# Nanobody variants against a broad-specificity NMP kinase

The target is a broad-specificity NMP kinase from Paenibacillaceae.

Target sequence: MTFPLFIVAGTSGSGKTTVSYEVQKVLGVGFNVYDMDTIVVKQDFQTACNNWIRIAYHNALGGNTTILFGAVPYPYNVFVCDHFHHFDQLHYLLLHCNQDTRNQRLTERGGWTPNGIQQTIAYGEKQYAEFKRANFPIINTTDTPVTQVAEQIKEWVLKPEG

Starting nanobody, numbered sequentially along the chain: EVQLLESGGGEVQPGGSLRLSCAASGFIFVVFYYSWYRQAPGKQREWVSTIKINNSTEYAESVKGRFTISRDNAKNTLYLQMSSLRAEDTAVYYCATLPSSVPHVREESNVLYWGQGTLVTVKP

Modelled complex:
């Protein structure tokens, strides 16, 4: 028996964490929503990834759908995780904000060098281009309230077909 | 720029074997399903096989037991190992990329990217 897996991707400054909490609220019973960063220890992203896929599998056995917020496939390589073979469909969506908004968010957060911010912006733009080419859904977080972004994600999760 | 490049086609005697490769670039290889299609002279293109993101596989009945699809995510490469080849396997073989969310993997209309094809000829 195989299950679908839902991934909401985005790099730092895209709004992933805040949106994930709101998505959990609006989806409710039958769904489990996680930010993959929350269990990373000492930058061991792959151990966290393996644990999240194990959790997703056991949620699925209990009849619940799991939505993971995290940068897949890098640094979170879900495809080499022990229990990934239980998932045969991947619903893949990008949260994206424009370069100025990302710069502002990362600057206000603190702890980032200007060069680190620019590298993160460049990576985000590469990811945007890749999702566009692949015709994966992209949700704009630049000027969209968190509640509206979460409703868009809810609609995407609840579609009969992806 | 997205590119799918097939190789490994050629001429072979009946009962022989060939291995086709499809090298991918310009996109995130691991997040897609991959299929092989083939088109015999004068016929419509037909689905041959699909491999999903979890490496589960499906095959057309006409090739089941003789062909094996596989993928190497580290090399961004799709393979088709063909054995016990027959004259009716003569065709141009195409690799194809599909979204990993589609429910019907055999539907050609779901293909996002096509390779240019590699010719396989099984001699009479």
């Amino acid at each position: 028996m195989t299950f679908p897996l839902f991934i909401v991707a985005g790099t730092s400054g895209s709004g992933k964490t805040t949106v994930s909490y709101e998505v959990q609220k609006v989806l409710g019973v039958g769904f489990n929503v996680y930010d993959m960063d929350t269990i990373v220890v000492k930058q061991d992203f792959q151990t966290a990834c393996n644990n999240w896929i194990r959790i997703a599998y056991h949620n699925a056995l209990g009849g619940n759908t799991t939505i993971l917020f995290g940068a897949v496939p890098y640094p979170y390589n879900v495809f080499v995780c022990d229990h990934f073979h239980h998932f045969d469909q991947l619903h893949y969506l990008l949260l994206h904000c424009n370069q100025d908004t990302r710069n502002q968010r990362l600057t206000e957060r603190g702890g980032w060098t200007p060069n680190g911010i620019q590298q993160t912006i460049a990576y985000g733009e590469k990811q945007y281009a890749e999702f566009k080419r692949a015709n994966f859904p992209i949700i704009n977080t630049t000027d969209t309230p968190v509640t509206q972004v979460a409703e868009q994600i809810k609609e995407w999760v609840l579609k009969p077909e992806g | 720029e997205v590119q799918l490049l097939e190789s490994g086609g050629g001429e072979v005697q009946p009962g022989g074997s060939l291995r086709l490769s499809c090298a991918a670039s310009g996109f995130i290889f691991v997040v897609f399903y991959y299929s092989w299609y083939r088109q015999a002279p004068g016929k419509q293109r037909e689905w041959v096989s699909t491999i999903k993101i979890n490496n589960s596989t499906e095959y057309a009945e006409s090739v089941k037991g003789r062909f094996t699809i596989s993928r190497d995510n580290a090399k961004n490469t799709l393979y088709l190992q063909m054995s016990s080849l027959r004259a009716e396997d003569t065709a141009v073989y195409y690799c194809a990329t599909l979204p990993s969310s589609v429910p019907h993997v055999r539907e050609e209309s779901n293909v996002l990217y096509w390779g240019q094809g590699t010719l396989v000829t099984v001699k009479p």

All structures and outcomes here are computed predictions about the interface, and none has been checked by experiment.

1. The first variant carries S100->N in CDR3. In the starting design, the serine lies against target L90 and hydrogen-bonds to its backbone through both main chain and side chain. The variant scores far below the start, which remains the current lead. No reliable binding pose emerges, so there are no new contacts to inspect. With the two backbones so close, there is probably room for a small hydroxyl but not for a longer amide.

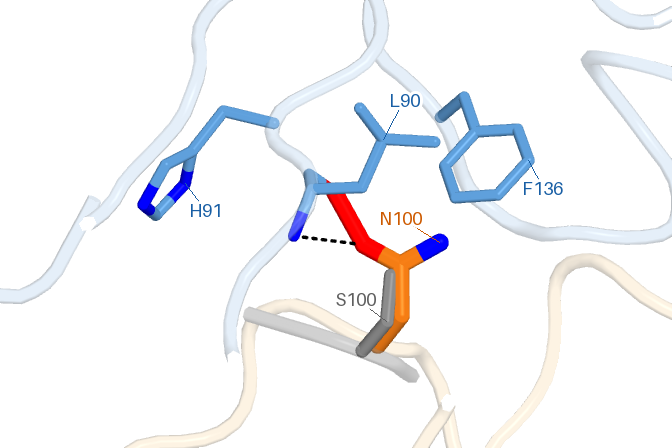
Close-up of S100->N with target L90, H91 and F136, showing the old side chain in gray, the new one in orange and target residues in blue. Here and below, any dashes link polar atoms that lie close in one sampled model; the text goes by what most predictions agree on, which may be fewer bonds.

2. In CDR1, I28->T replaces an isoleucine that rests against target P73 and E130. This variant outperforms the start in silico and becomes the current lead. The threonine keeps the P73 contact and hydrogen-bonds to E130 through both its backbone and its side chain, while binder Y113 trades a hydrogen bond to target R133 for a packing contact. The gain likely comes from giving the carboxylate a polar partner while preserving a branched shape beside the proline.

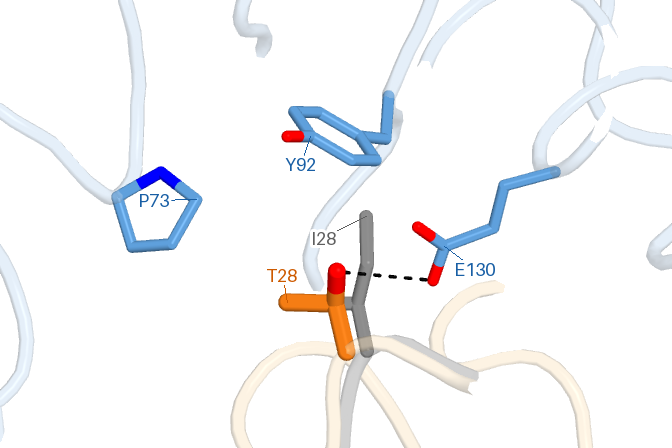
The I28->T mutation beside target P73, Y92 and E130.

3. V30->I adds one carbon to a CDR1 valine that touches target P73 and F79. The mutation is predicted to be strongly deleterious and is dropped. The isoleucine still meets F79 but loses P73, and binder Y113 reverts to hydrogen-bonding with the backbone of target R133. Since a larger residue ends up touching less, the added hydrocarbon may shift the loop away from the proline.

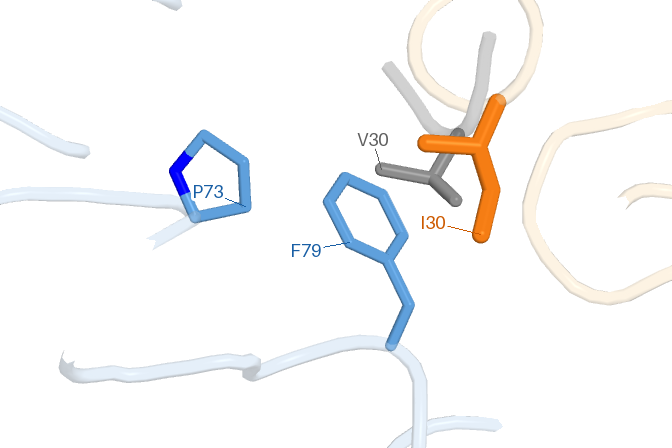
Binder position 30 as valine and isoleucine, with target P73 and F79.

4. F32->W enlarges the CDR1 aromatic ring that sits on target A134 and F136. The variant underperforms the current lead by a wide margin in silico, so the phenylalanine stays. The tryptophan reaches A134 but not F136, and binder V2, in the framework, comes off target R133. The indole seems too large to settle where the phenyl ring does, giving up an aromatic contact as a result.

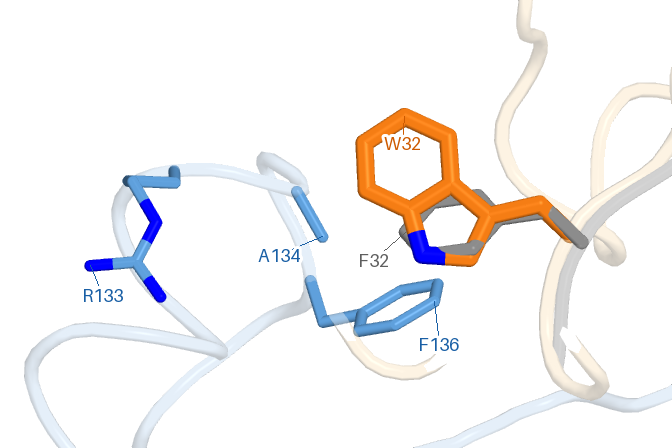
F32->W shown with target R133, A134 and F136.

5. In CDR2, N54->F replaces an asparagine that hydrogen-bonds to the backbone of target H85 and nestles against H85, F87 and D88. This variant scores far below the current lead and is set aside. The nanobody can no longer be placed on the target with confidence, so any explanation rests on the asparagine's contacts. A phenyl ring cannot supply that hydrogen bond and may also crowd the target loop.

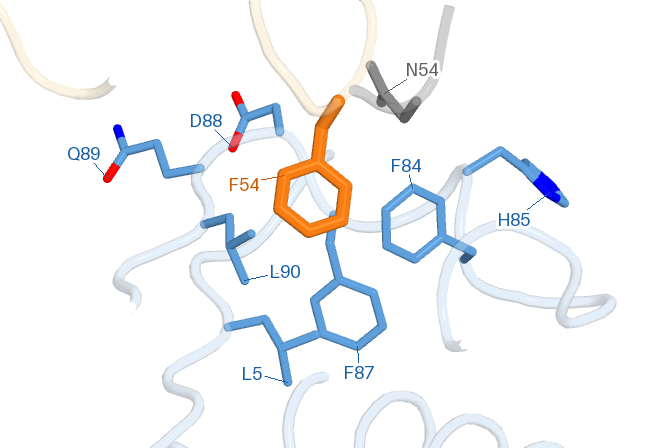
N54->F among target residues including F84, H85, F87 and D88.

6. V31->A shortens a CDR1 side chain that contacts a hydrophobic cluster on the target, made of F79, L90, Y92 and F136. The predicted effect is strongly deleterious, and the current lead is unchanged. The alanine only grazes F79 and F136, and binder T28 and V30 both lose touch with target P73. That spread suggests position 31 anchors the loop, with its neighbours depending on it to stay seated.

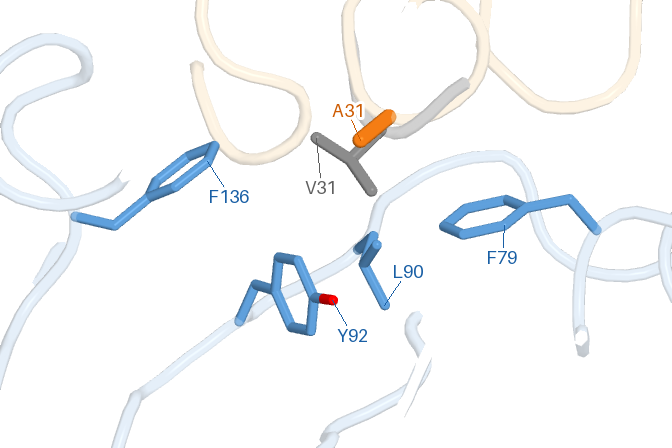
V31->A with target F79, L90, Y92 and F136.

7. V30->L puts a longer side chain, branched farther out, in place of the CDR1 valine on target P73 and F79. It scores far below the current lead and is not kept. Like isoleucine, leucine holds F79 and loses P73. New hydrogen bonds from binder V102 to target Q89 and from binder Y113 to target R133 do not compensate. Bulkier branched hydrocarbons appear to fit this spot poorly, wherever the branch falls.

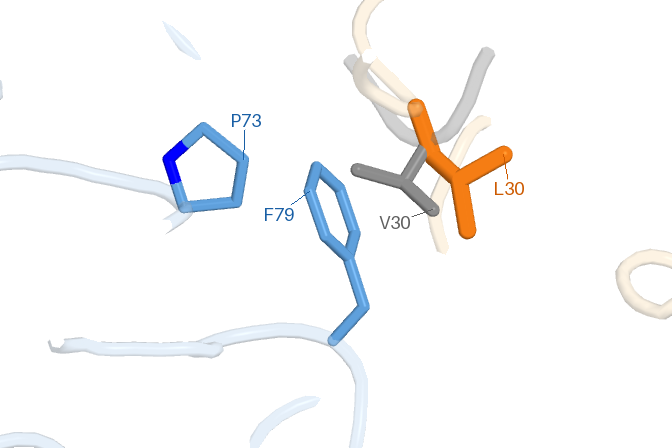
Binder position 30 as valine and leucine, next to target P73 and F79.

8. S101->K alters a CDR3 serine that leans on target H91 and uses its own backbone to hydrogen-bond to target Q89. In silico the variant underperforms badly, and the serine is retained. The lysine still contacts H91, but the bond to Q89 is gone. Accommodating a long, charged side chain plausibly pulls the CDR3 main chain out of line with the target strand.

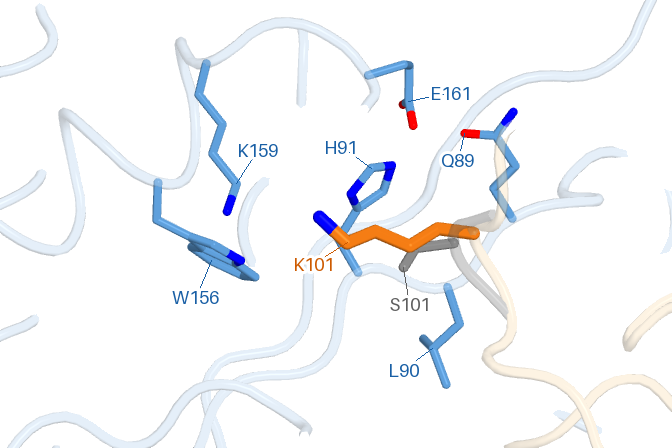
S101->K with target residues including Q89, L90, H91 and E161.

9. Farther along CDR3, L112->Y replaces a leucine in contact with target A134. This mutation is predicted to be highly deleterious and is left behind. The tyrosine keeps A134, extends to target N135 and hydrogen-bonds to its backbone, while binder Y113 gains a bond to the backbone of target R133. These contacts do not explain the result, and they show that a busier interface need not rank higher.

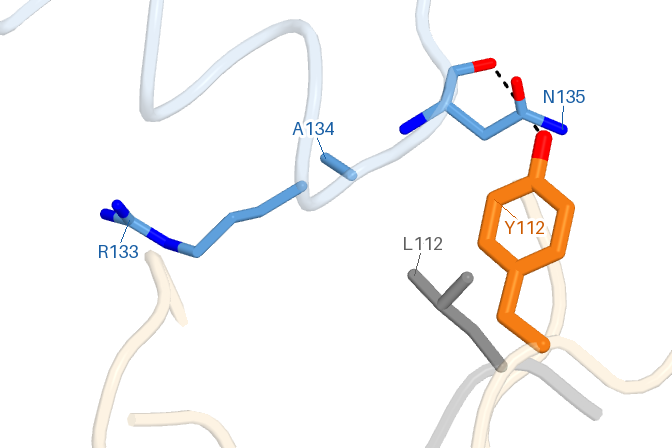
L112->Y alongside target R133, A134 and N135.

10. T28->K exchanges the CDR1 threonine, which touches target P73 and hydrogen-bonds to target E130, for a lysine. The variant scores far below the current lead, so T28 stays. The lysine preserves the P73 contact and forms a salt bridge with E130, but the threonine's backbone and side-chain hydrogen bonds disappear. An ion pair at the end of a flexible chain probably positions the loop less well than those short-range bonds.

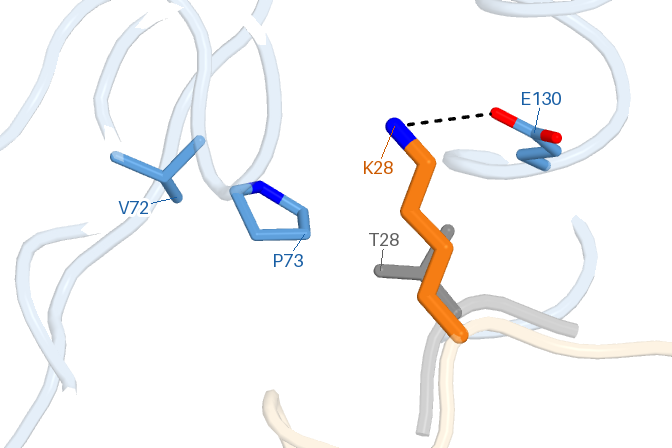
T28->K with target V72, P73 and E130.

11. V30->E introduces a charge where the CDR1 valine meets target P73 and F79. The mutation is predicted to be beneficial, and it joins T28 in the current lead. The glutamate touches both P73 and F79, with no new hydrogen bond or salt bridge, and binder Y113 stops packing against target R133. Its unbranched stem may fit where isoleucine and leucine do not, leaving the carboxylate solvated. The contacts alone do not show why it surpasses valine.

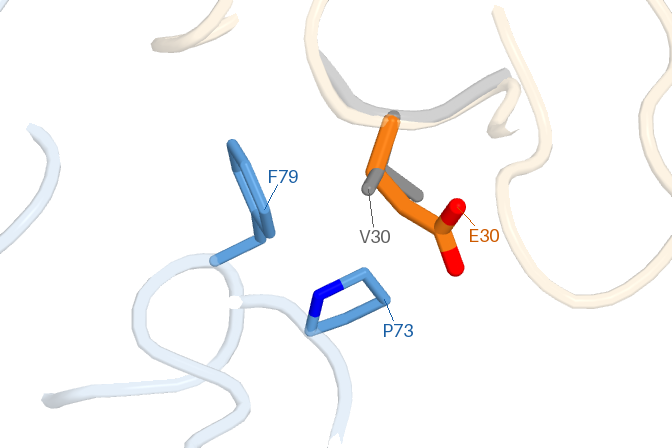
Binder position 30 as valine and glutamate, with target P73 and F79.

12. In CDR3, V102->S swaps a valine that only brushes target Q89 for a small polar residue. The change is predicted to be roughly neutral and is not carried forward. The serine makes the same glancing contact. This side chain presumably lies at the edge of the interface, where the choice between these two residues matters little.

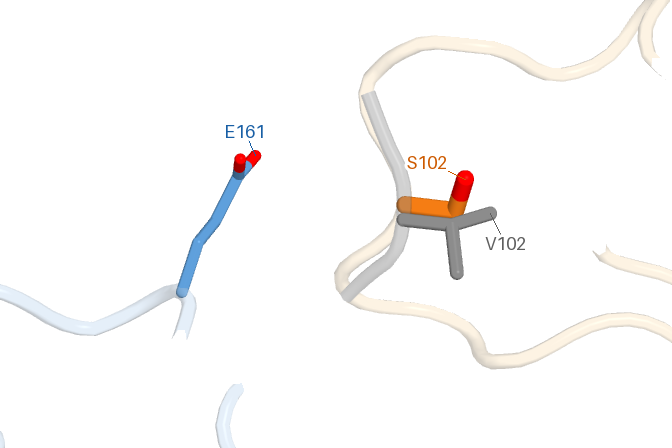
V102->S shown with target E161.

13. I53->T makes a CDR2 residue smaller and more polar. The isoleucine lies across target F84, D88, Q89 and L90. The variant heavily underperforms the current lead in silico and is discarded. The threonine touches target F79 and F84 but leaves D88, Q89 and L90. Binder V31 also loses target L90 and F136, and binder K52 no longer packs against D88, although binder N54 and S100 gain contacts. The isoleucine's hydrophobic bulk seems to help seat both CDR2 and CDR1.

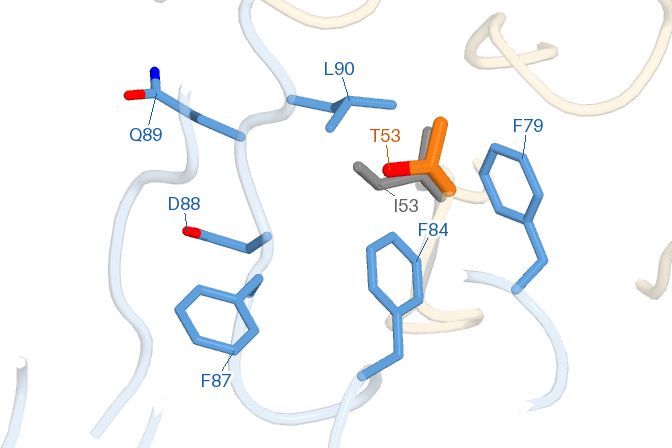
I53->T amid target F79, F84, F87, D88, Q89 and L90.

14. V31->M lengthens the CDR1 residue that contacts target F79, L90, Y92 and F136. This variant scores above the current lead and takes its place, with T28 and E30 retained. The methionine keeps F79 and Y92, exchanges L90 and F136 for target P73 and F131, and hydrogen-bonds to Y92 through its backbone. Binder I53 also picks up F79. Taken with the alanine result, this suggests that the cluster favors a long, flexible hydrophobic side chain that can adapt to its shape.

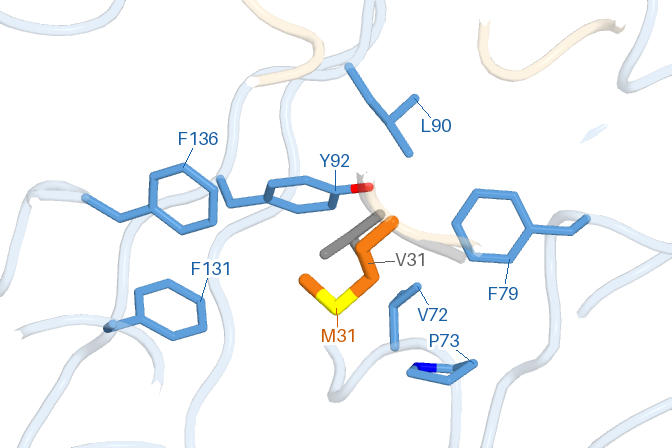
V31->M with target residues including P73, F79, Y92 and F131.

15. L112->H places an imidazole at the CDR3 position where leucine rests on target A134. The variant scores far below the current lead, and the leucine remains. The histidine leaves A134 for target N135. Binder V2 loses target R133, binder T28 loses its side-chain bond to target E130, and binder M31 moves from target P73 toward V72, L90 and F136. Both rings tried here reach N135 and fare poorly, so an aliphatic side chain may simply fit better beside this helix.

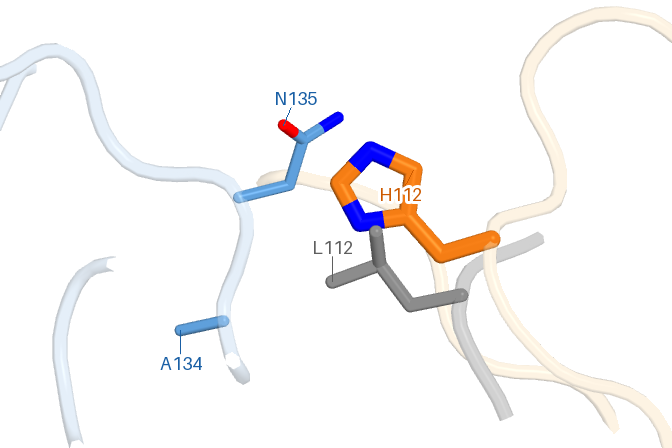
L112->H next to target A134 and N135.

16. G26->E adds a side chain at the start of CDR1, where the glycine's backbone hydrogen-bonds to target R133. The mutation is predicted to be strongly deleterious and is not adopted. The backbone bond survives, but no salt bridge forms with the arginine. Binder E30 and M31 both lose target P73, and binder I53 loses target F79. Glycine may permit a loop conformation that glutamate disfavors, with the cost appearing farther along the interface.

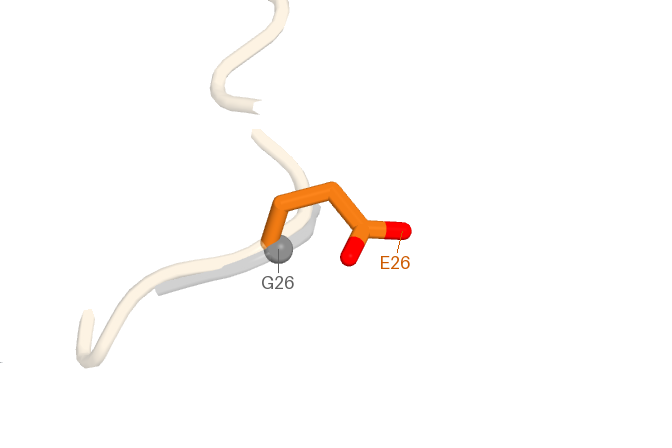
Close-up of G26->E, with no target residue near enough to be drawn.

The best design overall is variant 14, which combines I28->T, V30->E and V31->M, all in CDR1. It scores far above the starting nanobody, and its interface is predicted with confidence.

Final sequence: EVQLLESGGGEVQPGGSLRLSCAASGFTFEMFYYSWYRQAPGKQREWVSTIKINNSTEYAESVKGRFTISRDNAKNTLYLQMSSLRAEDTAVYYCATLPSSVPHVREESNVLYWGQGTLVTVKP

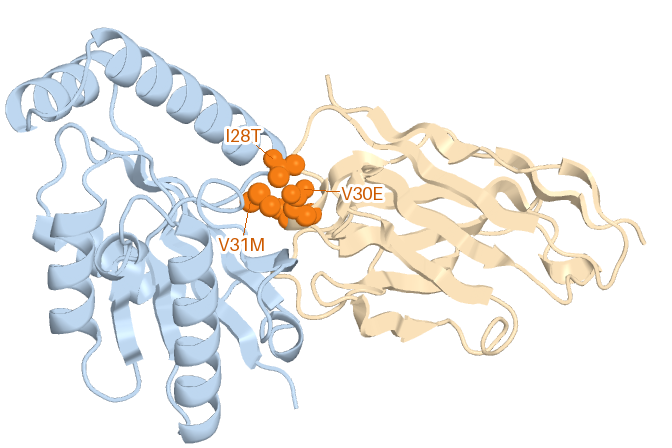
The whole final complex, with the target in pale blue, the binder in pale orange and the side chains that differ from the start as orange spheres.

Against this target, the predictions favor a hydrophobic center bordered by short hydrogen bonds. At the center, binder M31 fits among target P73, F79, Y92 and F131, binder F32 covers target A134 and F136, and binder I53 spans target F79, F84 and the stretch from D88 to L90. These positions call for substantial nonpolar side chains of suitable shape: alanine at 31 and threonine at 53 appear to offer too little, and tryptophan at 32 too much. At binder position 30, glutamate is preferred, and the larger branched hydrocarbons that lose target P73 are best avoided.

Around that center, the predictions favor small polar residues. Binder T28 pairs with target E130, binder N54 with the backbone of target H85, and binder S100 and S101 with the target strand from Q89 to H91. Binder Y33 and K52 also engage target D88, though neither is varied here. Glycine is preferred at binder position 26 and leucine at 112, while 102 accepts valine or serine. The main thing to avoid is replacing these close-fitting border residues with long or aromatic side chains, which are predicted to be deleterious even when they bring a new salt bridge or hydrogen bond.